The target is a cupin domain-containing protein from Nonomuraea, and the sequence used here may be just one domain of it. The binding site combines a largely hydrophobic patch of β-strands with neighbouring polar loops, one of them rich in acidic residues.

Target sequence: MNEFCGPLRLGYDAAVVSSSGLAVTEVRELPAPFKCALFTVPQGATTELDQHDVAEMWFIHHGSGTLLSDGEELAVRAGDAIHFPGRVPHQLRNTGGEPLEVFSVWWQE

The binder is a nanobody, numbered sequentially along its chain rather than by an antibody convention.

Starting sequence: QVQLVESGGGLVQAGGSLRLSCAVSGRTSDIATVGWFRQAPGKEREFVAGIYWSDGSTYVADSAKGRFTISRDNAKNSVYLQMDSLKPEDTALYYCAARESYFPGVYSDENFFDYWGQGTQVTVSS

The two are predicted to dock like this:
Amino acid sequence: MNEFCGPLRLGYDAAVVSSSGLAVTEVRELPAPFKCALFTVPQGATTELDQHDVAEMWFIHHGSGTLLSDGEELAVRAGDAIHFPGRVPHQLRNTGGEPLEVFSVWWQE
Amino acid sequence: QVQLVESGGGLVQAGGSLRLSCAVSGRTSDIATVGWFRQAPGKEREFVAGIYWSDGSTYVADSAKGRFTISRDNAKNSVYLQMDSLKPEDTALYYCAARESYFPGVYSDENFFDYWGQGTQVTVSS
């Protein structure tokens, strides 16, 4: 039982790996109006095309790649932040030479 | 900790309809999504439809789009799959599944579903 309101170091759960090889490590028990996870796109892999009602931001932590959205391509790299309003389709291709690590934050608008 | 019990399967003629039910019990406060998967003989299990627990938004696989509707009855802690315009290729064992993960990028991936029912058989005759 935790009765204090001080800073809480949060951990990641064990990674769950998708059928396409995407590794996802979600931060659980986050006392905030949003959720977040780290996901890793292996070299040469592409995520599934995503489109959902929740809004999402990607913070590129490591590596580089190509974002595909509505027929447009955008190069992304470590340090970039990308915002997806609800229902904006998005897909990430690892076109770099390293695992592409993304910190994702999503919320219901 | 979460239990899922499917019902409503059976034999139906092509063009007919069935409504599958999934009763959800246990620690439902941890559930982000409930969905339906199906597995035909000799094939891999595939996603059919899912519903977010929090806001009721839904997503349906392309193969079922326009024919299947997923819904939830909050009072009964139940999720339904209404299947219309059934085809012989819809014949499969249909599983209800639930996931704790809210990660949106893999909504159809069975590896992210933590709890599974025993399945209910749907057979569509020509």

Most of its contacts come from CDR3, the third of its binding loops. All structures and binding outcomes here are computed, and none has been measured. Each candidate is compared with the parent sequence, meaning the best design up to that point.

The first candidate is Y102→I/F112→V, and its predicted binding gets worse. In the parent, Y102 packs against target K35 and W106 and makes backbone hydrogen bonds to target E26 and W106, while F112 covers target V16, S18 and V24. With both CDR3 rings replaced by smaller, branched side chains, the binder has no reliable placement. Lost packing is a likely cause, but the two changes cannot be judged separately.

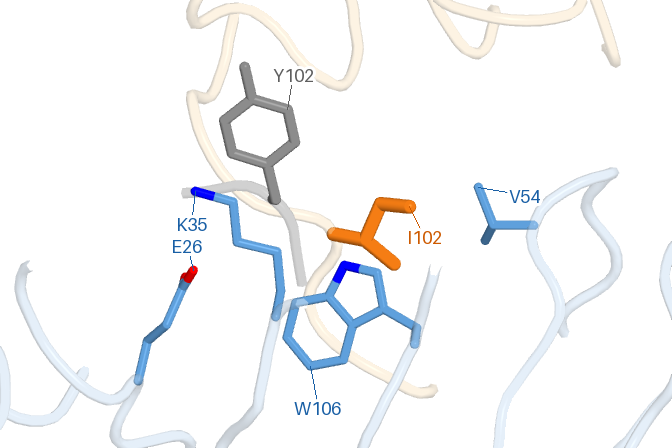
Y102→I with target E26, K35, V54 and W106; in the close-ups, old side chains are gray, new ones orange and target residues blue. In every panel, a dashed line is a polar contact in that particular model; a bond that most other predictions lack is treated as absent in the text.

On this prediction, D109→L would make binding much weaker. The CDR3 aspartate rests against target S18 and hydrogen-bonds to both the side chain and backbone of target S19, despite the like charge of target E48 nearby. Leucine is similar in size but has no side-chain oxygens to accept those bonds, which may be why no dependable binding arrangement emerges.

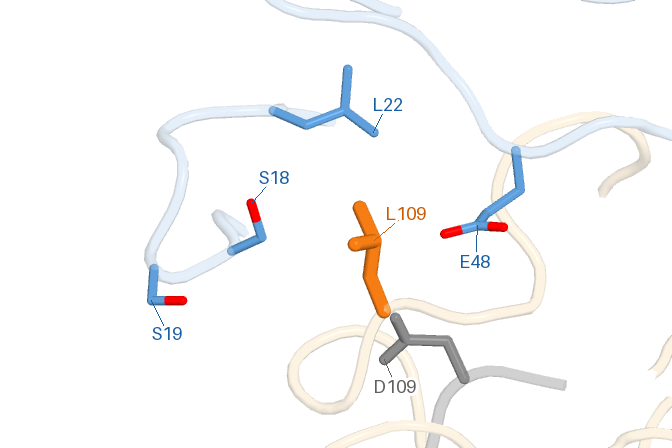
D109→L beside target S18, S19, L22 and E48.

Next comes T33→R in CDR1, and predicted binding improves. Neither threonine nor arginine makes a lasting contact with the target, so the contacts do not explain the gain. Added positive charge might suit the acidic site from a distance, though that is conjecture. R33 joins the parent sequence.

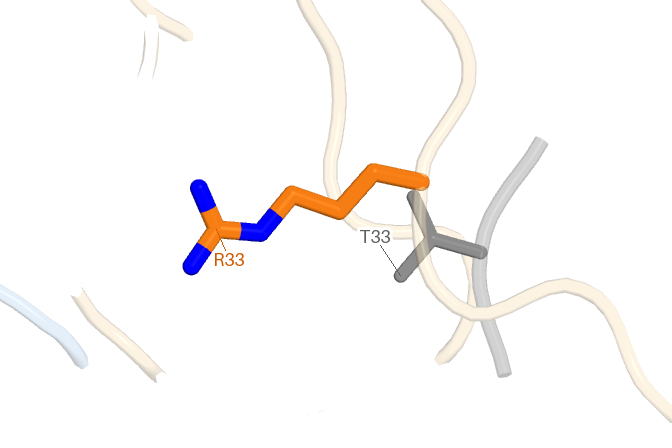
T33→R, with no target residue close enough to be drawn.

Swapping in F103→V is expected to leave a weaker binder. This CDR3 phenylalanine lies against target V24, A37, F39 and W106, whereas valine reaches only V24. The binder shifts, loosening the contacts of Y102 and P104, and its Y52 and Y59 find hydrogen bonds to the target loop around D50. These apparently cannot make up for leaving the hydrophobic patch uncovered.

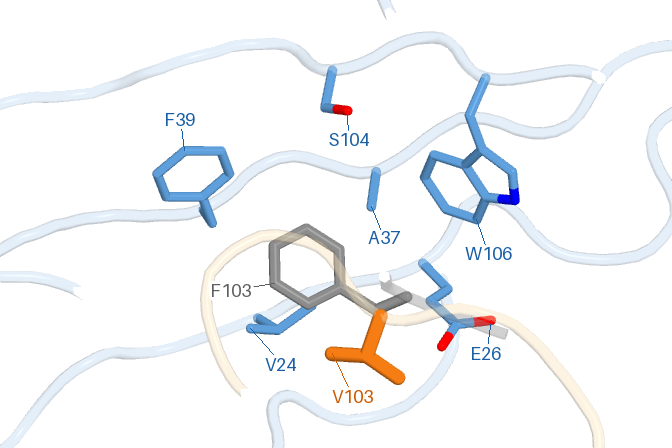
F103→V among target V24, E26, A37, F39 and W106.

The modelled interface after Y52→Q/S57→A is about as stable as before. Both residues lie in CDR2, where Y52 only grazes target H52, and S57 grazes target D53 and R87. Their replacements make no steady contact, and binder D55 and Y107 also give up contacts with target D53 and E48. This edge of the interface seems to contribute little, and the parent stands.

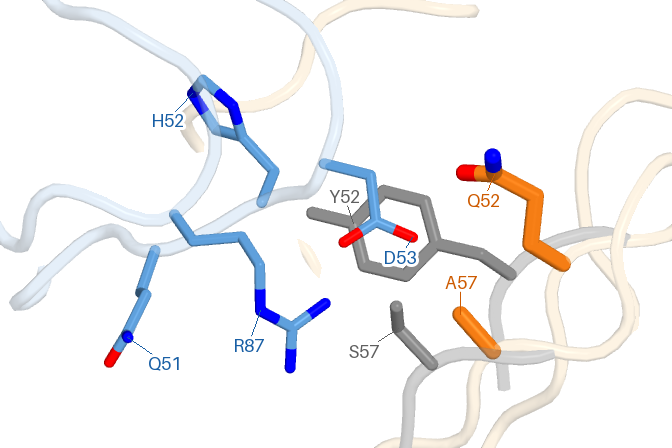
Y52→Q/S57→A near target Q51, H52, D53 and R87.

The S108→Y variant is predicted to bind less strongly than the parent. The CDR3 serine hydrogen-bonds to target E48 through both its hydroxyl and its backbone, while tyrosine merely leans against that glutamate. Either the lost bonds or the added bulk could be responsible.

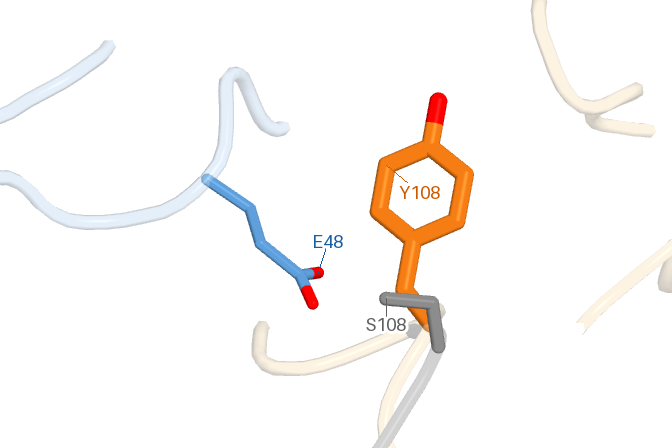
S108→Y next to target E48.

When it comes to S57→G/S108→A, predicted binding stays about where it was. Glycine gives up the faint CDR2 contacts, and alanine scarcely reaches target E48. Elsewhere, binder D55 and Y107 lose contacts while P104 gains packing on target V54. Unless the changes offset one another, the serine's hydrogen bonds are dispensable, making bulk the likelier problem with tyrosine. Neither change is kept.

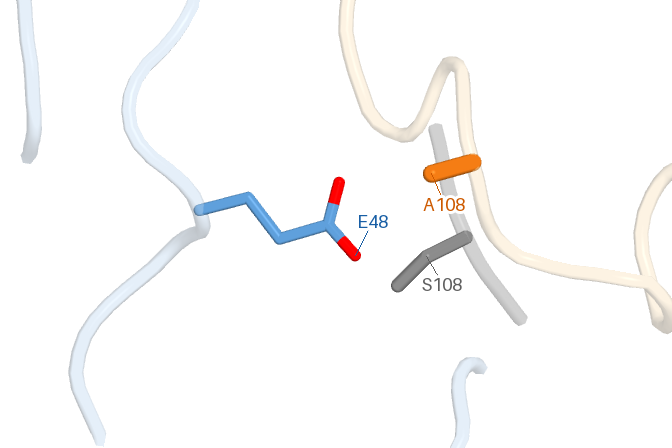
S108→A next to target E48.

In the model, P104→L would weaken binding. The CDR3 proline packs against target H52 and W106, and leucine keeps these partners while also reaching target V54 and E56. More contact is therefore no guarantee of a better design. Proline may help by stiffening the loop, and leucine may pay a price for crowding a charged glutamate.

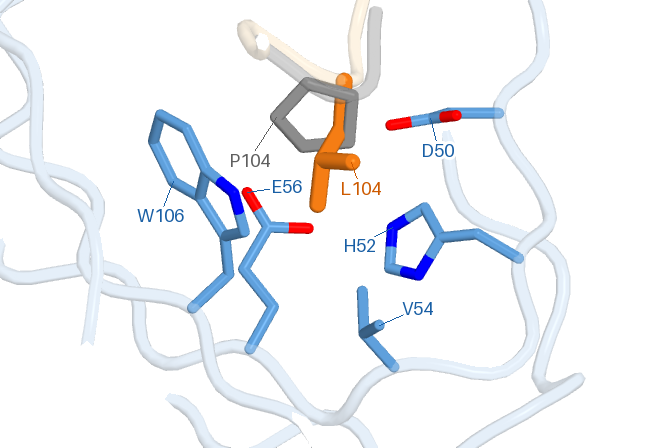
P104→L among target D50, H52, V54, E56 and W106.

The next change is F103→M, and computed binding worsens. Methionine touches target V24 and E26 but misses A37, F39 and W106, and binder Y102 slips off target K35. A flexible hydrophobic chain seems a poor substitute for a broad, flat ring.

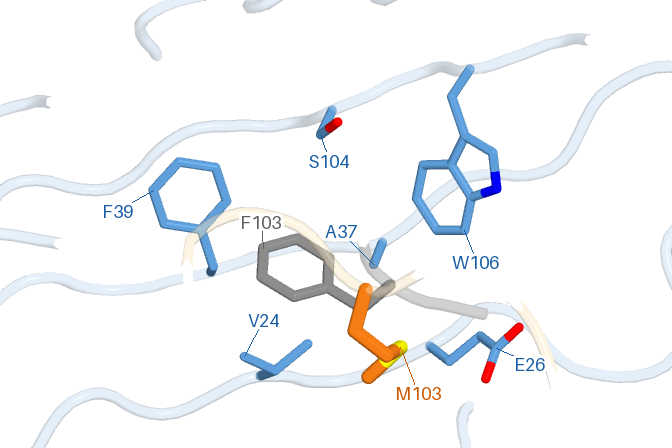
F103→M among target V24, E26, A37, F39 and W106.

Introducing S101→N should, by prediction, give a weaker binder. This CDR3 serine hydrogen-bonds to target E26, which asparagine hardly touches. An amide can also donate hydrogen bonds, but its longer reach probably puts the donor in the wrong place.

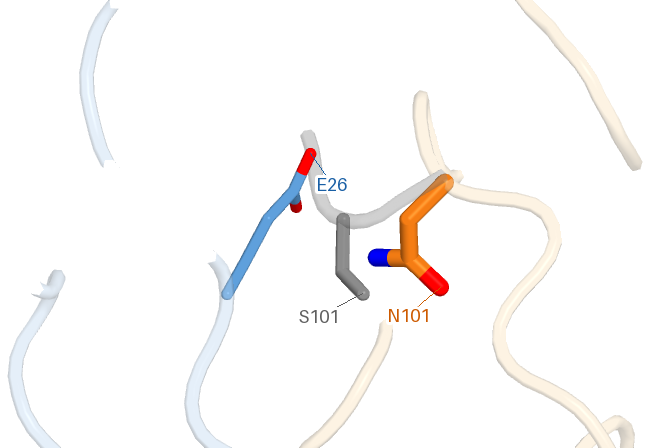
S101→N next to target E26.

After Y102→V/F103→V, the modelled interface is far less stable. The parent's adjacent rings together cover target V24, K35, A37, F39 and W106, and with valines in their place the binder finds no convincing fit. F103→V alone was less damaging, which suggests that Y102 helps hold the loop on the strands.

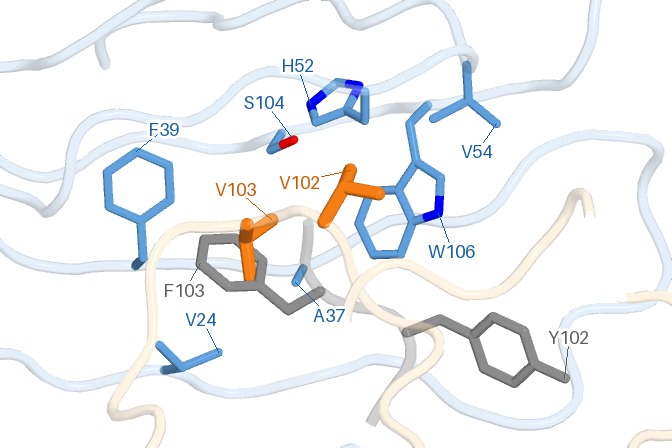
Y102→V/F103→V with target V24, A37, F39, H52, V54 and W106.

It seems from the prediction that Y52→T/V106→I binds less strongly than the parent. Threonine loses the slight CDR2 contact with target H52. In CDR3, binder V106 brushes target S18, L22, E48 and D50, whereas isoleucine packs against L22. That firmer contact does not explain a decline, and either change could be responsible.

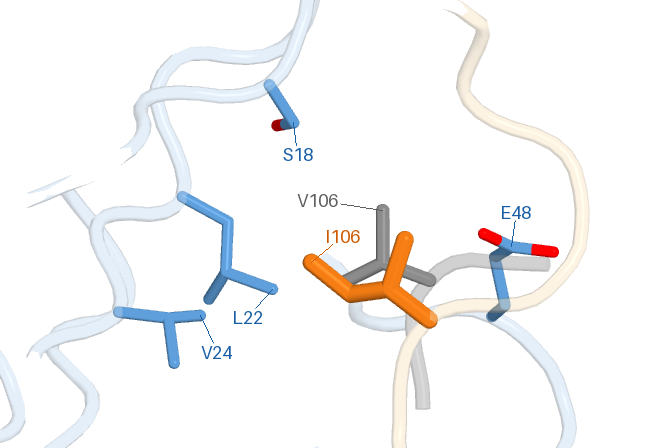
V106→I near target S18, L22, V24 and E48.

With F103→Y, predicted binding remains much the same. Tyrosine loses target A37 but still packs against V24, F39 and W106, and the residue makes a backbone hydrogen bond to target E26. Preserving the aromatic ring appears to preserve what matters. With no clear gain, the parent keeps phenylalanine.

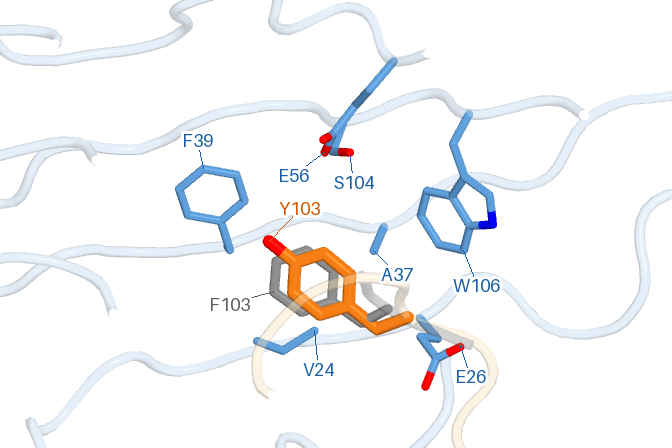
F103→Y among target V24, E26, A37, F39 and W106.

By this calculation, D109→Q would make binding far weaker. The aspartate's contacts with target S18 and S19 give way to a complex with no trustworthy arrangement. Glutamine can form hydrogen bonds, yet it suffers as leucine did, so polarity alone is insufficient. The serine loop probably calls for aspartate's short reach, its charge, or both.

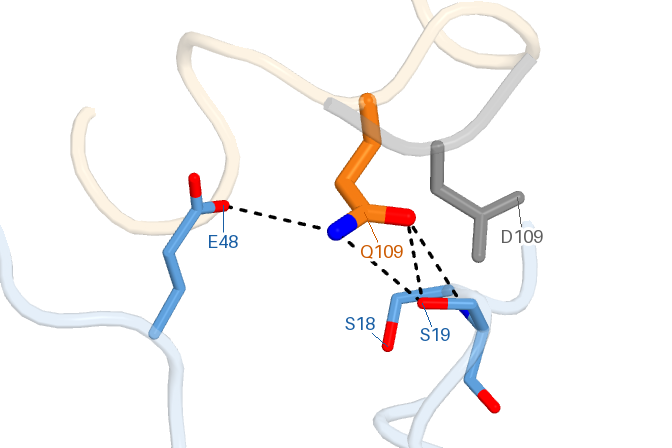
D109→Q beside target S18, S19 and E48.

For S108→H, the prediction is that binding worsens. Histidine packs against target E48 and hydrogen-bonds to it, but the serine's backbone bond is gone. Alanine was tolerated in its paired change while both rings have cost binding, which points to a preference for small side chains here in this parent.

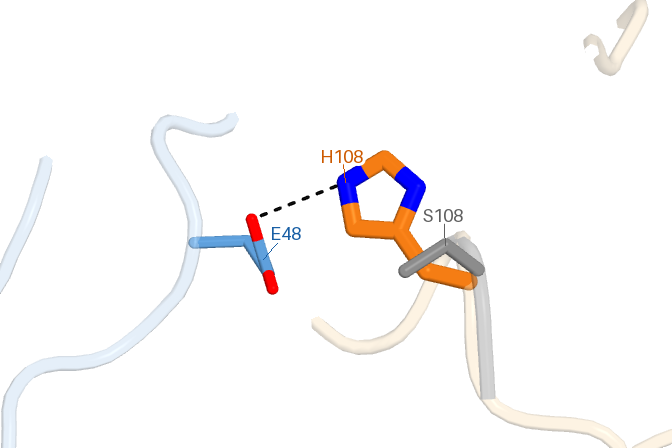
S108→H next to target E48.

Substituting F103→L is expected to weaken the binder. Leucine touches target V24, E26 and W106 but misses A37 and F39. Binder R99 gains a salt bridge to target E26, Y102 trades its contacts with target E26 and K35 for hydrogen bonds to D50 and H52, and P104 leaves target H52. Like valine and methionine, leucine fails to reach target F39, supporting the inference that this position needs a ring.

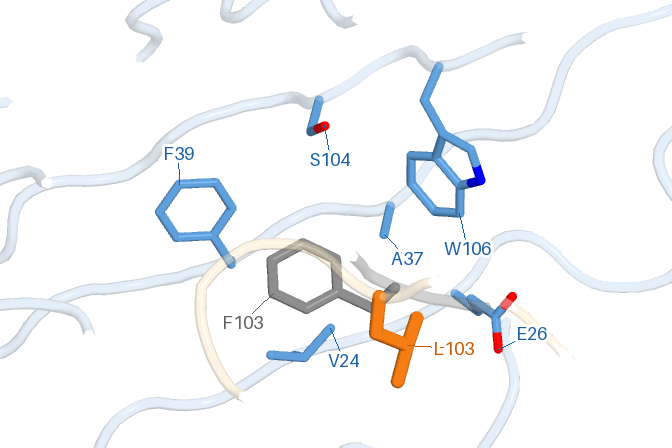
F103→L among target V24, E26, A37, F39 and W106.

The interface after F112→Y is computed to be less stable. Tyrosine retains the packing on target V16, S18 and V24 and adds a hydrogen bond to the backbone of V16, so the contacts alone do not account for the loss. Stripping water from the hydroxyl may cost more than the new bond returns.

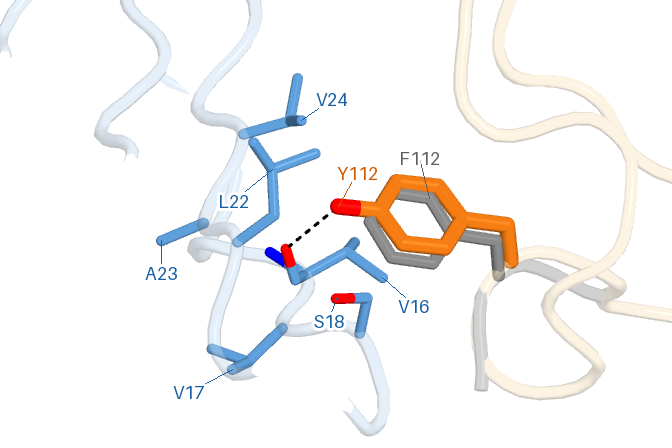
F112→Y against target V16, V17, S18, L22 and V24.

The Y107→H variant appears in the model to bind more strongly than the parent. This CDR3 tyrosine packs against target D50 and hydrogen-bonds to the backbone of target Q51. Histidine instead hydrogen-bonds to D50, while the position keeps its backbone bond to target E48. Binder D55 also stops packing against target D53. A smaller polar ring that can donate to a carboxylate plausibly suits this acidic loop, and H107 is carried forward.

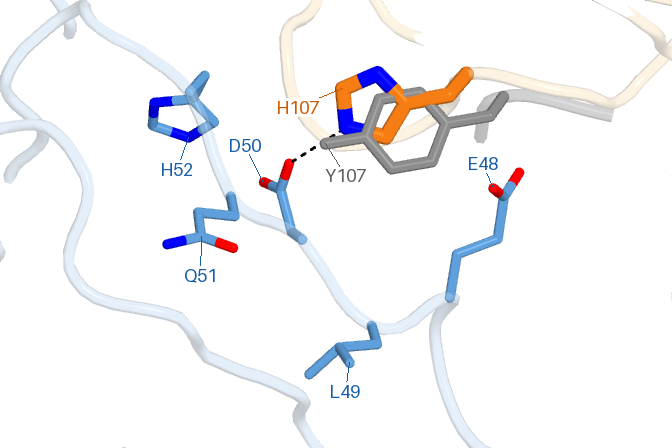
Y107→H along target E48, L49, D50, Q51 and H52.

Turning to E100→K/S108→Y, predicted binding gets better, and both changes are kept. E100 in CDR3 formed a salt bridge with target R28 in the starting design, but it has no steady contact in this parent, and neither does lysine. Y108 loses the serine's side-chain bond to target E48, but packs against it and this time retains the backbone bond. Binder H107 gains packing on target D50, while D109 sits closer to the like charge of target E48.

S108→Y alone was unfavorable beside Y107, so the preference for a small residue may depend on its neighbour. Alternatively, the charge reversal at position 100 may outweigh a continuing cost. This candidate cannot distinguish the two.

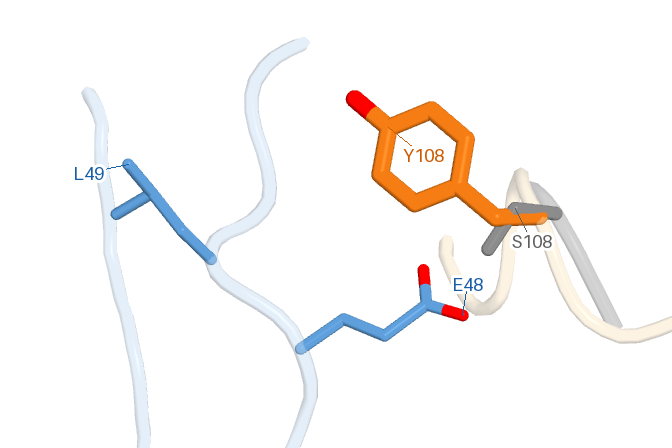
S108→Y beside target E48 and L49.

The best design overall is therefore T33→R/E100→K/Y107→H/S108→Y. Its predicted binding is far better than that of the starting design, although the modelled interface carries only moderate confidence.

Final sequence: QVQLVESGGGLVQAGGSLRLSCAVSGRTSDIARVGWFRQAPGKEREFVAGIYWSDGSTYVADSAKGRFTISRDNAKNSVYLQMDSLKPEDTALYYCAARKSYFPGVHYDENFFDYWGQGTQVTVSS

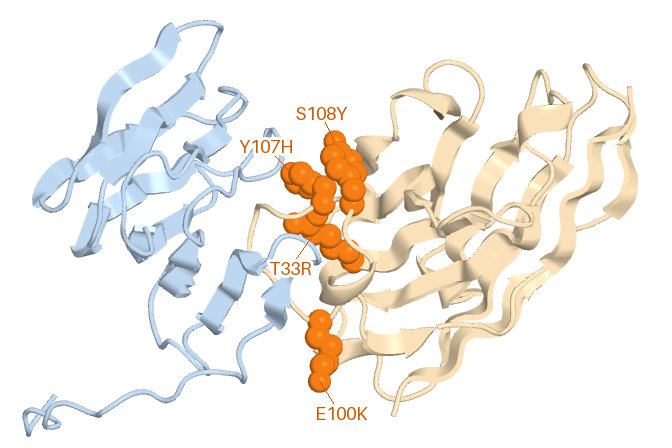
The final complex, with the target pale blue, the binder pale orange and side chains that differ from the start as orange spheres.

The predictions favor a binder whose CDR3 lays aromatic rings on the target's strands. Position 103 needs phenylalanine or tyrosine against target V24, F39 and W106, with Y102 alongside on target K35, and position 112 prefers phenylalanine over target V16, S18 and V24. Around these, the favored residues are serine at 101 for target E26, proline at 104 against target H52 and W106, and above all aspartate at 109 for target S18 and S19. Histidine at 107 suits target D50, while tyrosine at 108 is supported only in company with H107 and K100. Extra positive charge may help, although neither R33 nor K100 makes a steady contact, and the CDR2 positions tested seem to matter little.

The predictions argue against aliphatic replacements for the aromatic anchors, larger residues at 101 or 104, a hydroxyl on the ring at 112, and leucine or glutamine in place of D109.